Side-chain swaps in a nanobody designed against a DUF1849 family protein

The target is a DUF1849 family protein from Roseobacteraceae: MANALQAGLRVAACALAIGAGSARAETIEVPEGCEAFLTVQQKGCGVSHYWRCDAAPEEAVWEVHYDADGAFSLSVYDREFQWLDSQYFRDGTREFLTGEAPDPASLGELLETGRDSYAFVIREQGPDGIRDVVHQGYDALTGRTVTIDGVELLETEFSSTAMDAASGEEIFAVAGNQYVLAEERLFFLGPDQYLRDGEEISNDFSPVKFIRPGQPGFADMTPLYGCNTAEEIAFRQGSMGPWR

The starting binder is a nanobody (VHH): QVQLQESGGGLVQPGGSLRLSCAASGFTSSDHNMYWVRQAPEKGLEWVSTIHWFGGITYYKDSVKGRFTVSRDNAKNTLYLQMNSLKPEDAAQYYCAKGPEFSMNPYGELLNFDYRGQGTQVTVSS

Co-folded model of the target and the binder:
């Protein structure tokens, strides 16, 4: 279950900036042999872009996520939406599936039975060293369909924990909702809550817009929703001047 | 056949500048992380800079940040390293190297990558 780690946990951890002297690229470019098929604008000032490739891993989906500060992460999932690999651009941290998962994620089981439990181990490799993290949890269909931007989605509830494999200590627990676009075999985050070190952190990175090839905003690097607004900034500053 | 050919080295005074080039053939360099590494006499191979296959995101060794700029011209399949404010400790044989296609690790192949060609010598006189 990649969603719990992907959006809520890593937003603040980026250490690396996009290099100086970069061209003014406003849309993503995908590798040769790959085709981008979906852009999703999200609450919380984020935008994700999805592509698939002809080469291995077969039927894998790739996701790049941009936030207010630019490129945030690049991730890969298999056809069952099992989390395979992520790179976090700002600090160079990598998280990837290691070993055989005792119970890999199964979108198929979720759709057929209404529930999917999972357990797998992710290796974190970054500036603070290496650790293995055991992820355990479940996804369950709530029975509700939610329509966002004219797109029908299946709602889930989920609960998951992350535990340091060496020490056995819980790193965090997370629970909340997700949305499934069954025709594309994709999960999207909904509202969730993390419990970490006794503190609850609430997030809502729900989709706002689904953009297909040929539509305005497709592959655009700029997040558009949940960023500071002119009204919010003016209210805090007590002025109606140019936005700062 | 994969080939990497470095050029642009030379003798420069402290504070001077050089621009290294790495001509790639036999593969599409924009599908790979590309690296600059260097080796000074009696020292091991040292990572200098990475340009990521996605979005051209760059990484630098701390000692060269702000002085060196890596870039890539995809039309020419060529990698560059602009080196400014050169110091005596930058003197080394410089090599470019390629990582695996679409690698998720910006540093992951630094110790295990193959470098190609003879490299190009940077000498800083003092």
């Amino acid at each position: 279950m990649a969603n719990a780690l992907q959006a809520g946990l890593r937003v603040a951890a980026c250490a690396l900036a996009i290099g100086a002297g970069s061209a003014r690229a406003e849309t993503i470019e995908v590798p040769e042999g790959c085709e981008a098929f979906l852009t999703v604008q999200q609450k919380g000032c984020g935008v994700s872009h999805y592509w698939r490739c002809d080469a291995a891993p077969e039927e894998a989906v790739w996701e790049v996520h941009y936030d207010a500060d630019g490129a945030f992460s690049l991730s890969v999932y298999d056809r069952e939406f099992q989390w395979l690999d992520s790179q976090y651009f700002r600090d160079g941290t990598r998280e990837f599936l290691t070993g055989e998962a005792p119970d890999p994620a199964s979108l198929g089981e979720l759709l057929e039975t209404g529930r999917d439990s999972y357990a797998f181990v992710i290796r974190e490799q970054g500036p603070d060293g290496i650790r293995d993290v055991v992820h355990q949890g479940y996804d369950a269909l709530t029975g509700r369909t939610v329509t966002i931007d004219g797109v029908e989605l299946l709602e889930t509830e989920f609960s998951s924990t992350a535990m340091d494999a060496a020490s056995g200590e819980e790193i965090f627990a997370v629970a909340g909702n997700q949305y499934v676009l069954a025709e594309e075999r994709l999960f999207f985050l909904g509202p969730d809550q993390y419990l970490r070190d006794g503190e609850e952190i609430s997030n809502d990175f729900s989709p706002v817009k689904f953009i297909r090839p040929g539509q305005p905003g497709f592959a655009d690097m700029t997040p558009l929703y949940g960023c500071n607004t002119a009204e919010e900034i003016a209210f805090r500053q007590g002025s109606m001047g140019p936005w700062r | 056949q994969v080939q990497l050919q470095e050029s642009g080295g030379g003798l420069v005074q402290p504070g001077g500048s050089l621009r290294l080039s790495c001509a790639a053939s036999g593969f599409t360099s924009s599908d790979h992380n590309m690296y600059w590494v260097r080796q000074a006499p009696e020292k091991g191979l040292e990572w200098v800079s990475t340009i990521h296959w996605f979005g051209g995101i760059t990484y630098y060794k701390d000692s060269v940040k702000g002085r060196f700029t890596v870039s890539r011209d995809n039309a020419k399949n060529t990698l560059y390293l602009q080196m400014n404010s050169l110091k005596p400790e930058d003197a080394a044989q410089y090599y470019c190297a390629k990582g695996p296609e679409f690698s998720m690790n910006p540093y992951g192949e630094l110790l295990n990558f193959d470098y190609r060609g003879q490299g190009t010598q940077v000498t800083v006189s003092s």

The site lies across several target strands and nearby loops. A hydrophobic patch includes Trp51, Trp62, Val64, Leu74 and Phe89, while Asp85, Gln87 and Arg94 form a more polar stretch, and the loops carry the acidic Glu32, Asp54 and Asp91. The nanobody meets this surface with its binding loops, CDR1, CDR2 and CDR3. Numbering runs sequentially along each chain and follows no antibody scheme.

Every structure and every effect on binding here is a computed prediction, with nothing measured. Each candidate is compared with the parent sequence, meaning the best design so far, and its swaps carry forward only if it ranks higher.

What would you expect phenylalanine in place of the binder's Met104, in CDR3, to do to binding?

Result: It probably weakens it. Methionine lies against target Trp62, Leu74, Asp85, Ser86, Gln87 and Arg94, whereas the candidate cannot be placed on the target with confidence. A rigid ring may be harder for this starting interface to accommodate than a flexible chain.

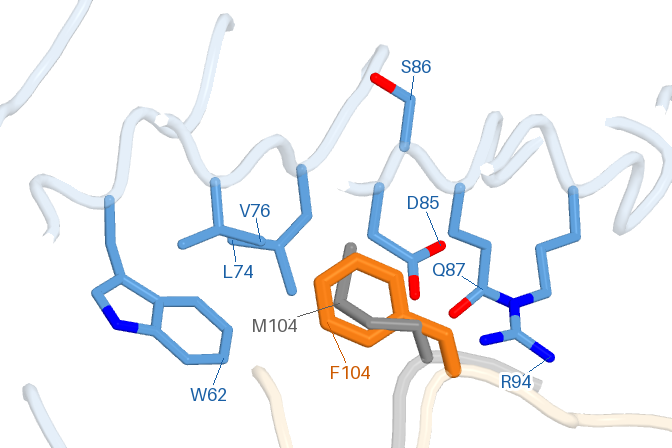
Phenylalanine (orange) in place of Met104 (gray), with target residues in blue, including Trp62, Leu74 and Arg94. These views use one predicted model apiece and draw its polar contacts as dashes; the text counts only contacts that most of the models share.

Is asparagine in place of the binder's Asp31, in CDR1, beneficial, detrimental or neutral?

Result: Beneficial, by prediction. Aspartate holds a negative charge close to target Glu32. Asparagine is similar in size but uncharged, and it only grazes target Pro31 and Glu32, so relief from repulsion is the likely reason. Binder Phe102 also gains contact with target Trp62. This candidate becomes the parent sequence.

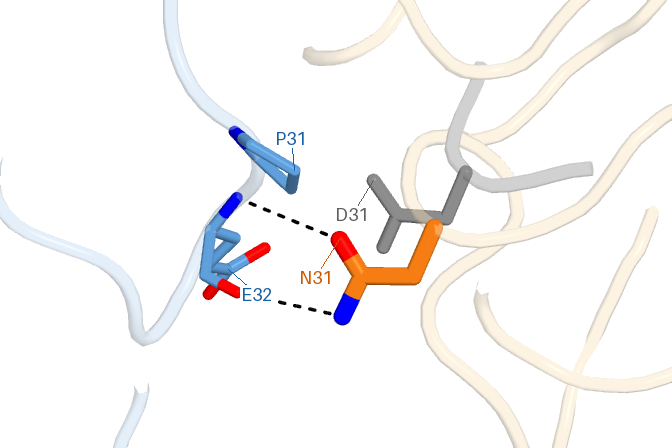
Asparagine in place of Asp31, beside target Pro31 and Glu32.

Is valine in place of the binder's Pro106, in CDR3, likely to hurt the interaction?

Result: No, it is predicted to help greatly. Proline rests on target Gly92 in the parent sequence, while valine merely brushes Gln87 and Gly92. The gains appear elsewhere: binder His52 settles against target Gln87, and binder Phe54 and Tyr59 against target Phe89. Removing proline's backbone constraint may let the whole interface seat better. Val106 joins Asn31 in the parent sequence.

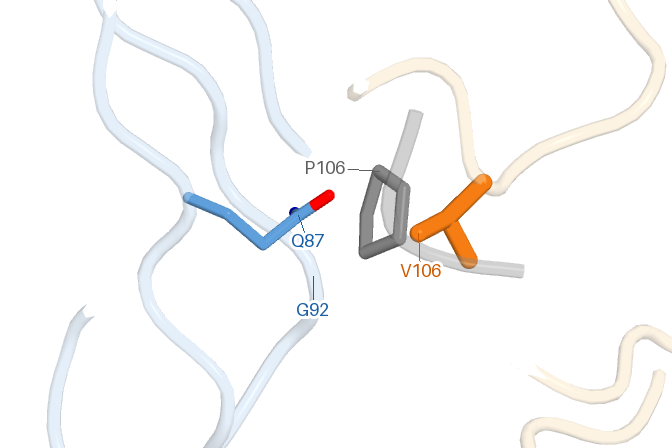
Valine in place of Pro106, near target Gln87 and Gly92.

With Asn31 and Val106 present, does phenylalanine in place of Met104 make a poorer binder than the parent sequence?

Result: No, the two are predicted to be about equivalent. The ring keeps all of methionine's partners and also reaches target Val76. The same swap fares worse in the starting design, which suggests that tolerance for the ring depends on the rest of the interface. Methionine stays.

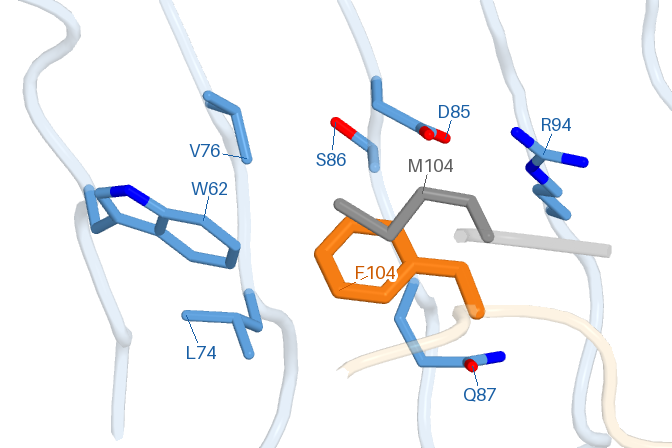
Phenylalanine in place of Met104, among target residues including Trp62, Leu74 and Val76.

Does binding improve with valine in place of Phe54 and methionine in place of Ile57, both in the binder's CDR2?

Result: No, predicted binding is far worse. Phe54 spans target Trp51, Val64, Leu74 and Phe89, and binder Ile57 also leans on that Phe89. The candidate has no reliable docking position. Valine is plausibly too short to cover this hydrophobic patch, but the effects of the two swaps cannot be separated.

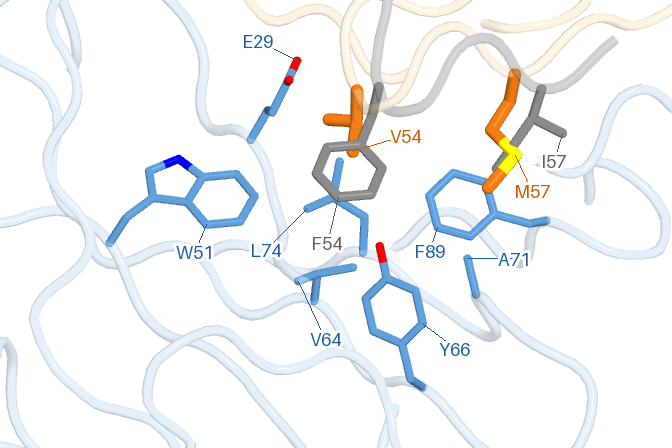
Valine in place of Phe54 and methionine in place of Ile57, with target Trp51, Val64, Leu74 and Phe89.

What, if anything, should serine in place of the binder's Thr28, in CDR1, do to binding strength?

Result: Probably next to nothing. Both side chains make only glancing contact with target Glu32. Serine keeps the hydroxyl and drops a methyl group that seems to contribute little. Thr28 stays.

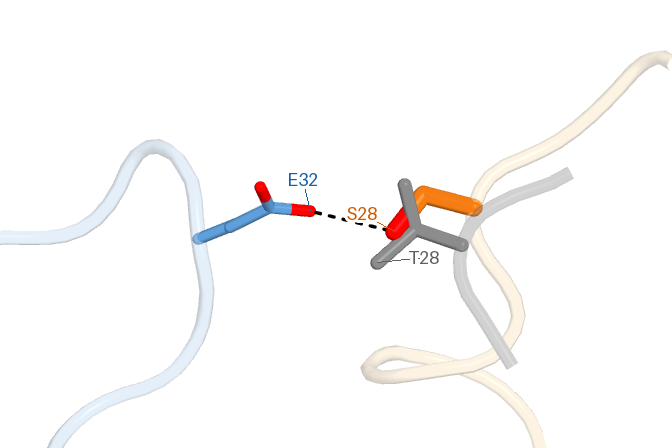
Serine in place of Thr28, near target Glu32.

Which label fits glycine in place of the binder's Tyr59, in CDR2: beneficial, detrimental or neutral?

Result: Strongly detrimental, as computed. Tyrosine hydrogen-bonds to the backbone of target Phe89 and lies against Phe89 and Gly92. Glycine, lacking a side chain, keeps no consistent contact, and binder Phe54 also loses its hold on target Phe89. The tyrosine appears both to grip this target loop and to support neighboring packing.

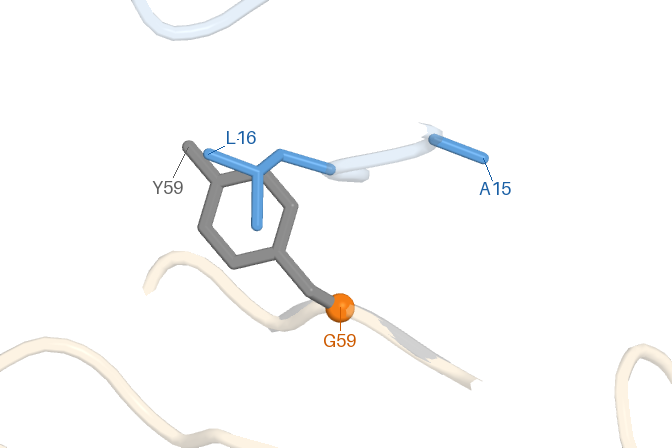
Glycine in place of Tyr59, with the parent binder overlaid on the candidate's pose and target Ala15 and Leu16 drawn.

Could you say whether valine in place of the binder's Met104 is likely to hurt the interaction?

Result: Yes, it is expected to hurt badly. Methionine stretches from target Trp62 and Leu74 to Gln87 and Arg94, and with valine no dependable arrangement of the complex emerges. Valine is hydrophobic too, but it is short and branches next to the backbone, so it probably lacks the reach.

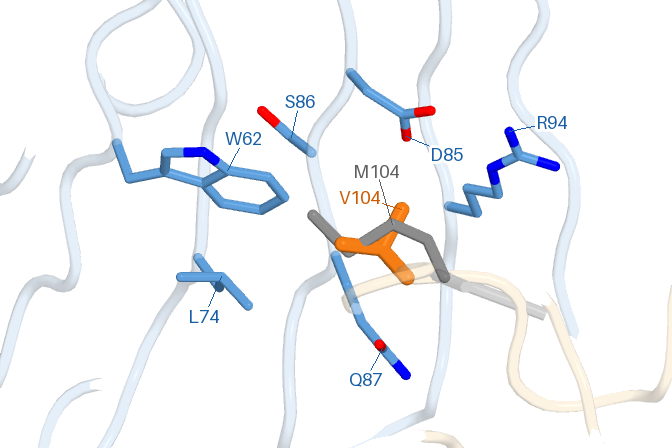
Valine in place of Met104, with target Trp62, Leu74, Gln87 and Arg94.

Is a candidate with tyrosine in place of His32, in CDR1, and aspartate in place of Leu110, in CDR3, a poorer binder than the parent sequence?

Result: No, its predicted binding is about the same. Neither histidine nor tyrosine at binder position 32 engages the target consistently. Leucine touches target Gln125 and aspartate gives up that contact, at no evident net cost for the pair. Neither swap is kept from this candidate.

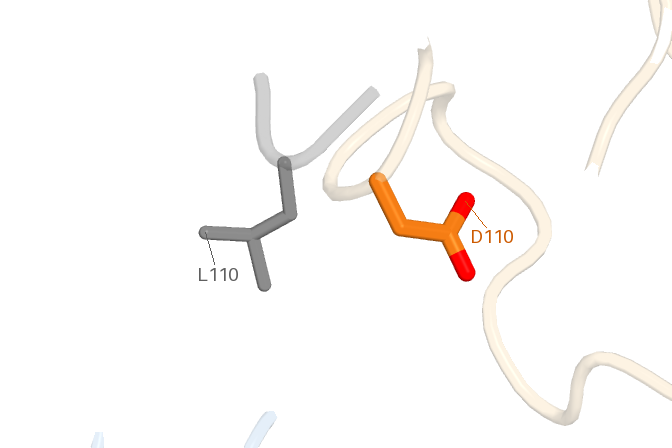
Aspartate in place of Leu110, with the parent binder overlaid on the candidate's pose and no target residue near enough to draw.

Does lysine in place of the binder's Tyr107, in CDR3, improve binding?

Result: No, it makes modelled binding much worse. Tyrosine hydrogen-bonds to the backbone of target Asp91 and covers Asp91 and Gly92. Lysine forms no lasting contact, despite the acidic residue nearby. The binder shifts, its Met104 losing target Gln87 as its Phe102 picks up target Cys34. An opposite charge is apparently no substitute for the ring and its hydrogen bond.

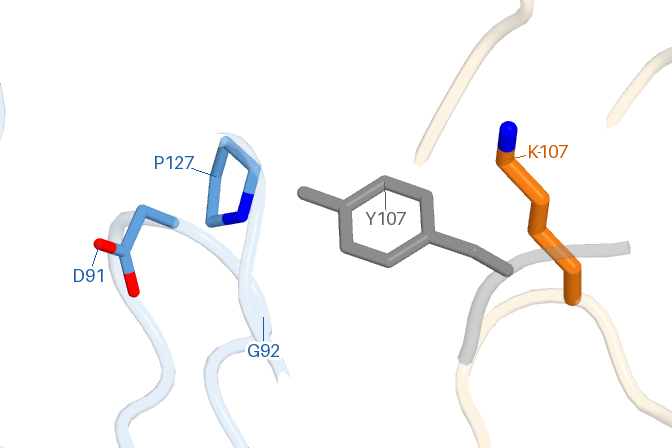
Lysine in place of Tyr107, with target Asp91, Gly92 and Pro127.

How would you expect asparagine in place of the binder's Met104 to affect binding?

Result: It probably weakens it a great deal. Asparagine gains a hydrogen bond to target Asp85 and still meets Gln87 and Arg94, but it loses Trp62, Leu74 and Ser86. The new polar bond seems a poor trade for covering the hydrophobic side of this pocket.

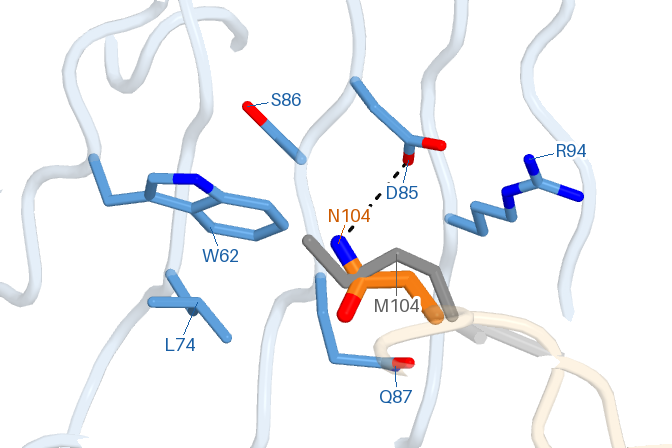
Asparagine in place of Met104, with target Trp62, Leu74, Asp85 and Gln87.

Would you call asparagine in place of the binder's Val106 beneficial, detrimental or neutral?

Result: Detrimental, and by a wide predicted margin. Valine only skims target Gln87 and Gly92, yet with asparagine the binder's placement becomes uncertain. Such light contacts do not explain the loss. Since proline also ranks far below valine, an effect on the shape of CDR3 is one possibility.

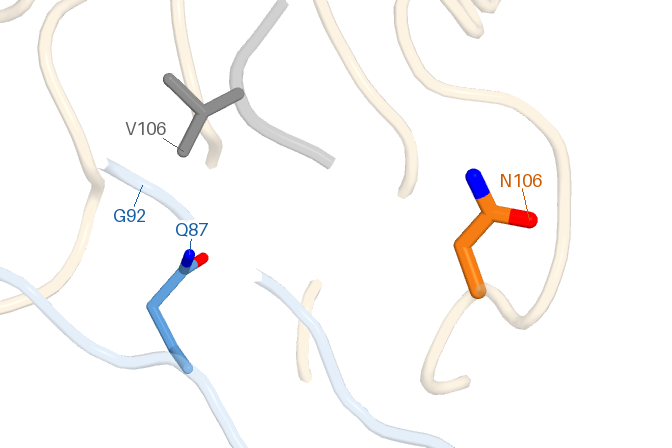
Asparagine in place of Val106, overlaid on the parent's pose beside target Gln87 and Gly92.

Is the interaction likely to suffer with glutamate in place of the binder's Tyr107?

Result: Yes, it is predicted to suffer severely. Where tyrosine holds target Asp91 and Gly92, the glutamate candidate finds no convincing fit. Repulsion from Asp91 may contribute, but lysine also does very poorly here, so loss of the tyrosine itself is the simpler explanation.

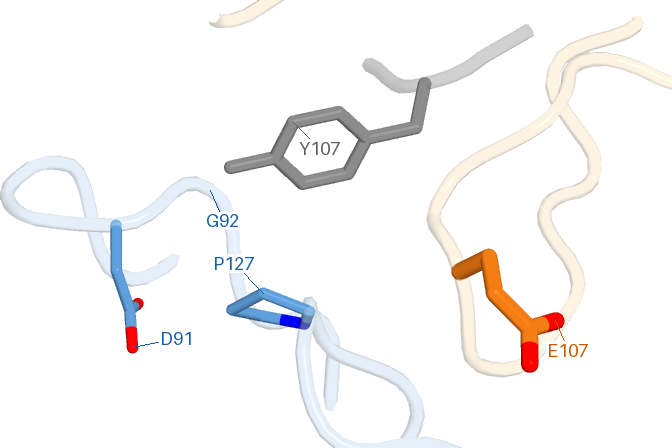
Glutamate in place of Tyr107, overlaid on the parent's pose with target Asp91, Gly92 and Pro127.

Do arginine in place of Asn31 and aspartate in place of Leu110 together make a poorer binder than the parent sequence?

Result: No, they make a better one, by prediction. Asparagine hardly reaches the target, whereas arginine forms a salt bridge with target Asp54 and a hydrogen bond to the backbone of target Glu32. Binder Ser30 also bonds to that backbone, and binder Thr28 comes to rest on Glu32. Asp110 again gives up leucine's contact with target Gln125. The contacts suggest that a long, positive side chain suits these acidic loops, though neither swap is tested alone. Both enter the parent sequence.

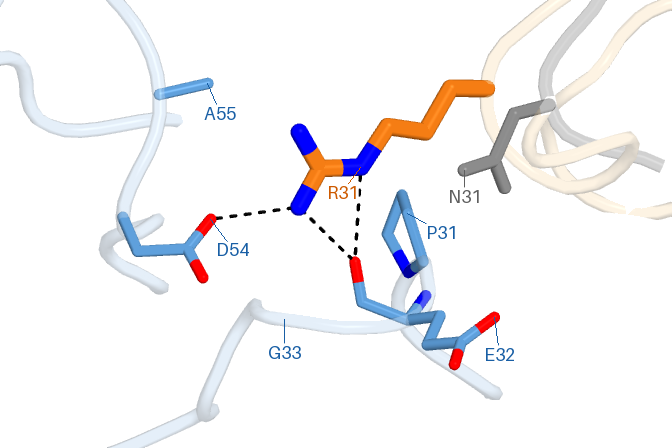
Arginine in place of Asn31, with target Pro31, Glu32 and Asp54.

Does leucine in place of the binder's Met104 improve binding?

Result: No, computed binding is worse. Leucine keeps target Trp62, Leu74, Asp85, Ser86 and Gln87 but misses Arg94. Binder Tyr59 and Val106 gain contacts with target Gln87 while binder His52 loses its packing there, and binder Thr28 and Ser30 let go of target Glu32. Leucine seems to offer suitable chemistry with too little length.

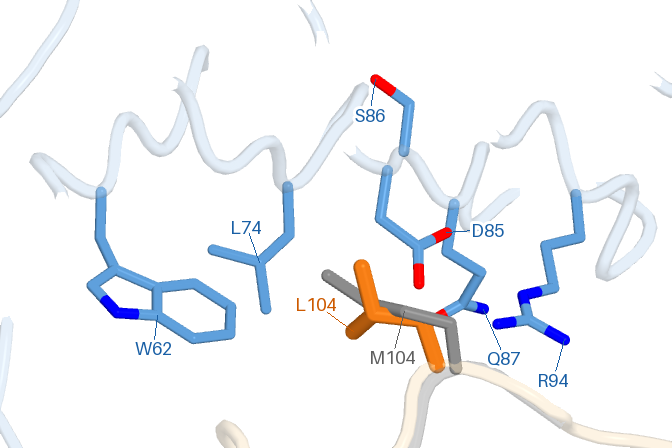
Leucine in place of Met104, with target Trp62, Leu74, Gln87 and Arg94.

What would you expect from lysine in place of Ser30, in the binder's CDR1, together with glutamate in place of its Phe54?

Result: Probably much weaker binding. Glutamate hydrogen-bonds to target Tyr66 and retains Phe89, but abandons Ile28, Trp51, Val64 and Leu74. Lysine loses serine's bond to the backbone of target Glu32 and only grazes Glu29. The binder shifts, Arg31 loses its salt bridge and hydrogen bond, and binder Glu101 ends up near the like-charged target Glu32. Putting a charge on the hydrophobic patch is a plausible cause, although either swap could contribute.

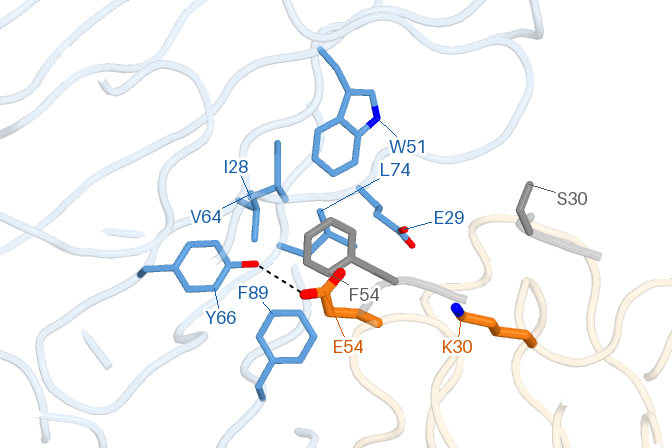
Glutamate in place of Phe54 and lysine in place of Ser30, with target Glu29, Trp51, Tyr66 and Phe89.

Is glycine in place of the binder's Asn105, in CDR3, best labelled beneficial, detrimental or neutral?

Result: Detrimental, in the prediction. Asparagine hydrogen-bonds to target Arg94 and Gln125, while glycine makes only faint contact with Gln87 and Arg94. Binder Thr28 and Ser30 lose target Glu32, and binder Phe54 loses target Ile28. New contacts from binder Phe102 to target Cys34 and from binder Asp110 to target Gln125 apparently do not compensate. Asn105 stays.

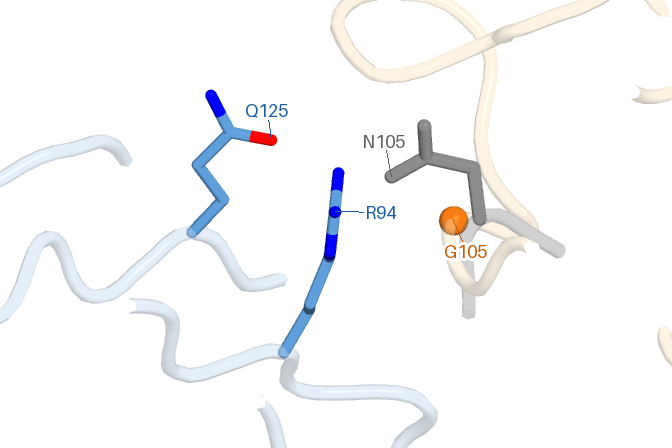
Glycine in place of Asn105, beside target Arg94 and Gln125.

The best design overall has arginine in place of Asp31, valine in place of Pro106 and aspartate in place of Leu110. It ranks far above the start in predicted binding, and its interface is modelled with confidence.

Its sequence is: QVQLQESGGGLVQPGGSLRLSCAASGFTSSRHNMYWVRQAPEKGLEWVSTIHWFGGITYYKDSVKGRFTVSRDNAKNTLYLQMNSLKPEDAAQYYCAKGPEFSMNVYGEDLNFDYRGQGTQVTVSS

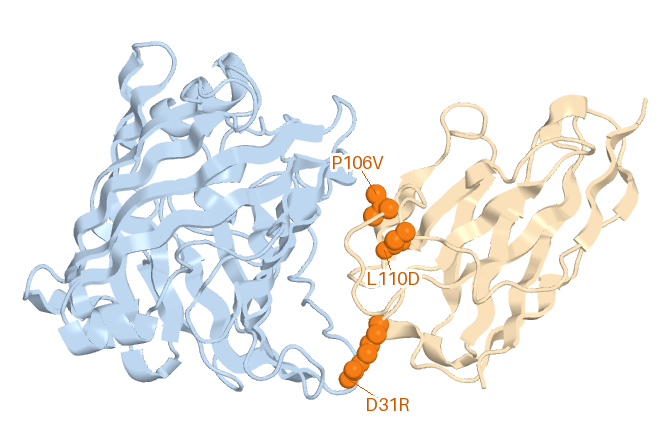
The whole final complex, with the target pale blue, the binder pale orange and the side chains that differ from the start as orange spheres.

What does this target want from a binder? The predictions favor large hydrophobic side chains over its hydrophobic patch, supplied by binder Trp53, Phe54, Ile57, Phe102 and Met104. Position 104 appears to need both length and nonpolar character. Methionine serves well and phenylalanine matches it in one of two backgrounds, while leucine falls short and valine and asparagine fall far short.

Around that core, the predictions favor tyrosines at binder positions 59 and 107, each bonding to the backbone of the target loop from Phe89 to Gly92. They also favor asparagine at 105, facing target Arg94 and Gln125, and valine over proline or asparagine at 106, despite its light contact. Near target Glu32 and Asp54, binder position 31 does better without a negative charge, and the best design has arginine there. Binder positions 28, 32 and 110 seem tolerant of the swaps tried. The changes to avoid are an acid at 31, the loss of either tyrosine, a short or polar side chain at 104 and, judging only from paired swaps, a small or charged one at 54.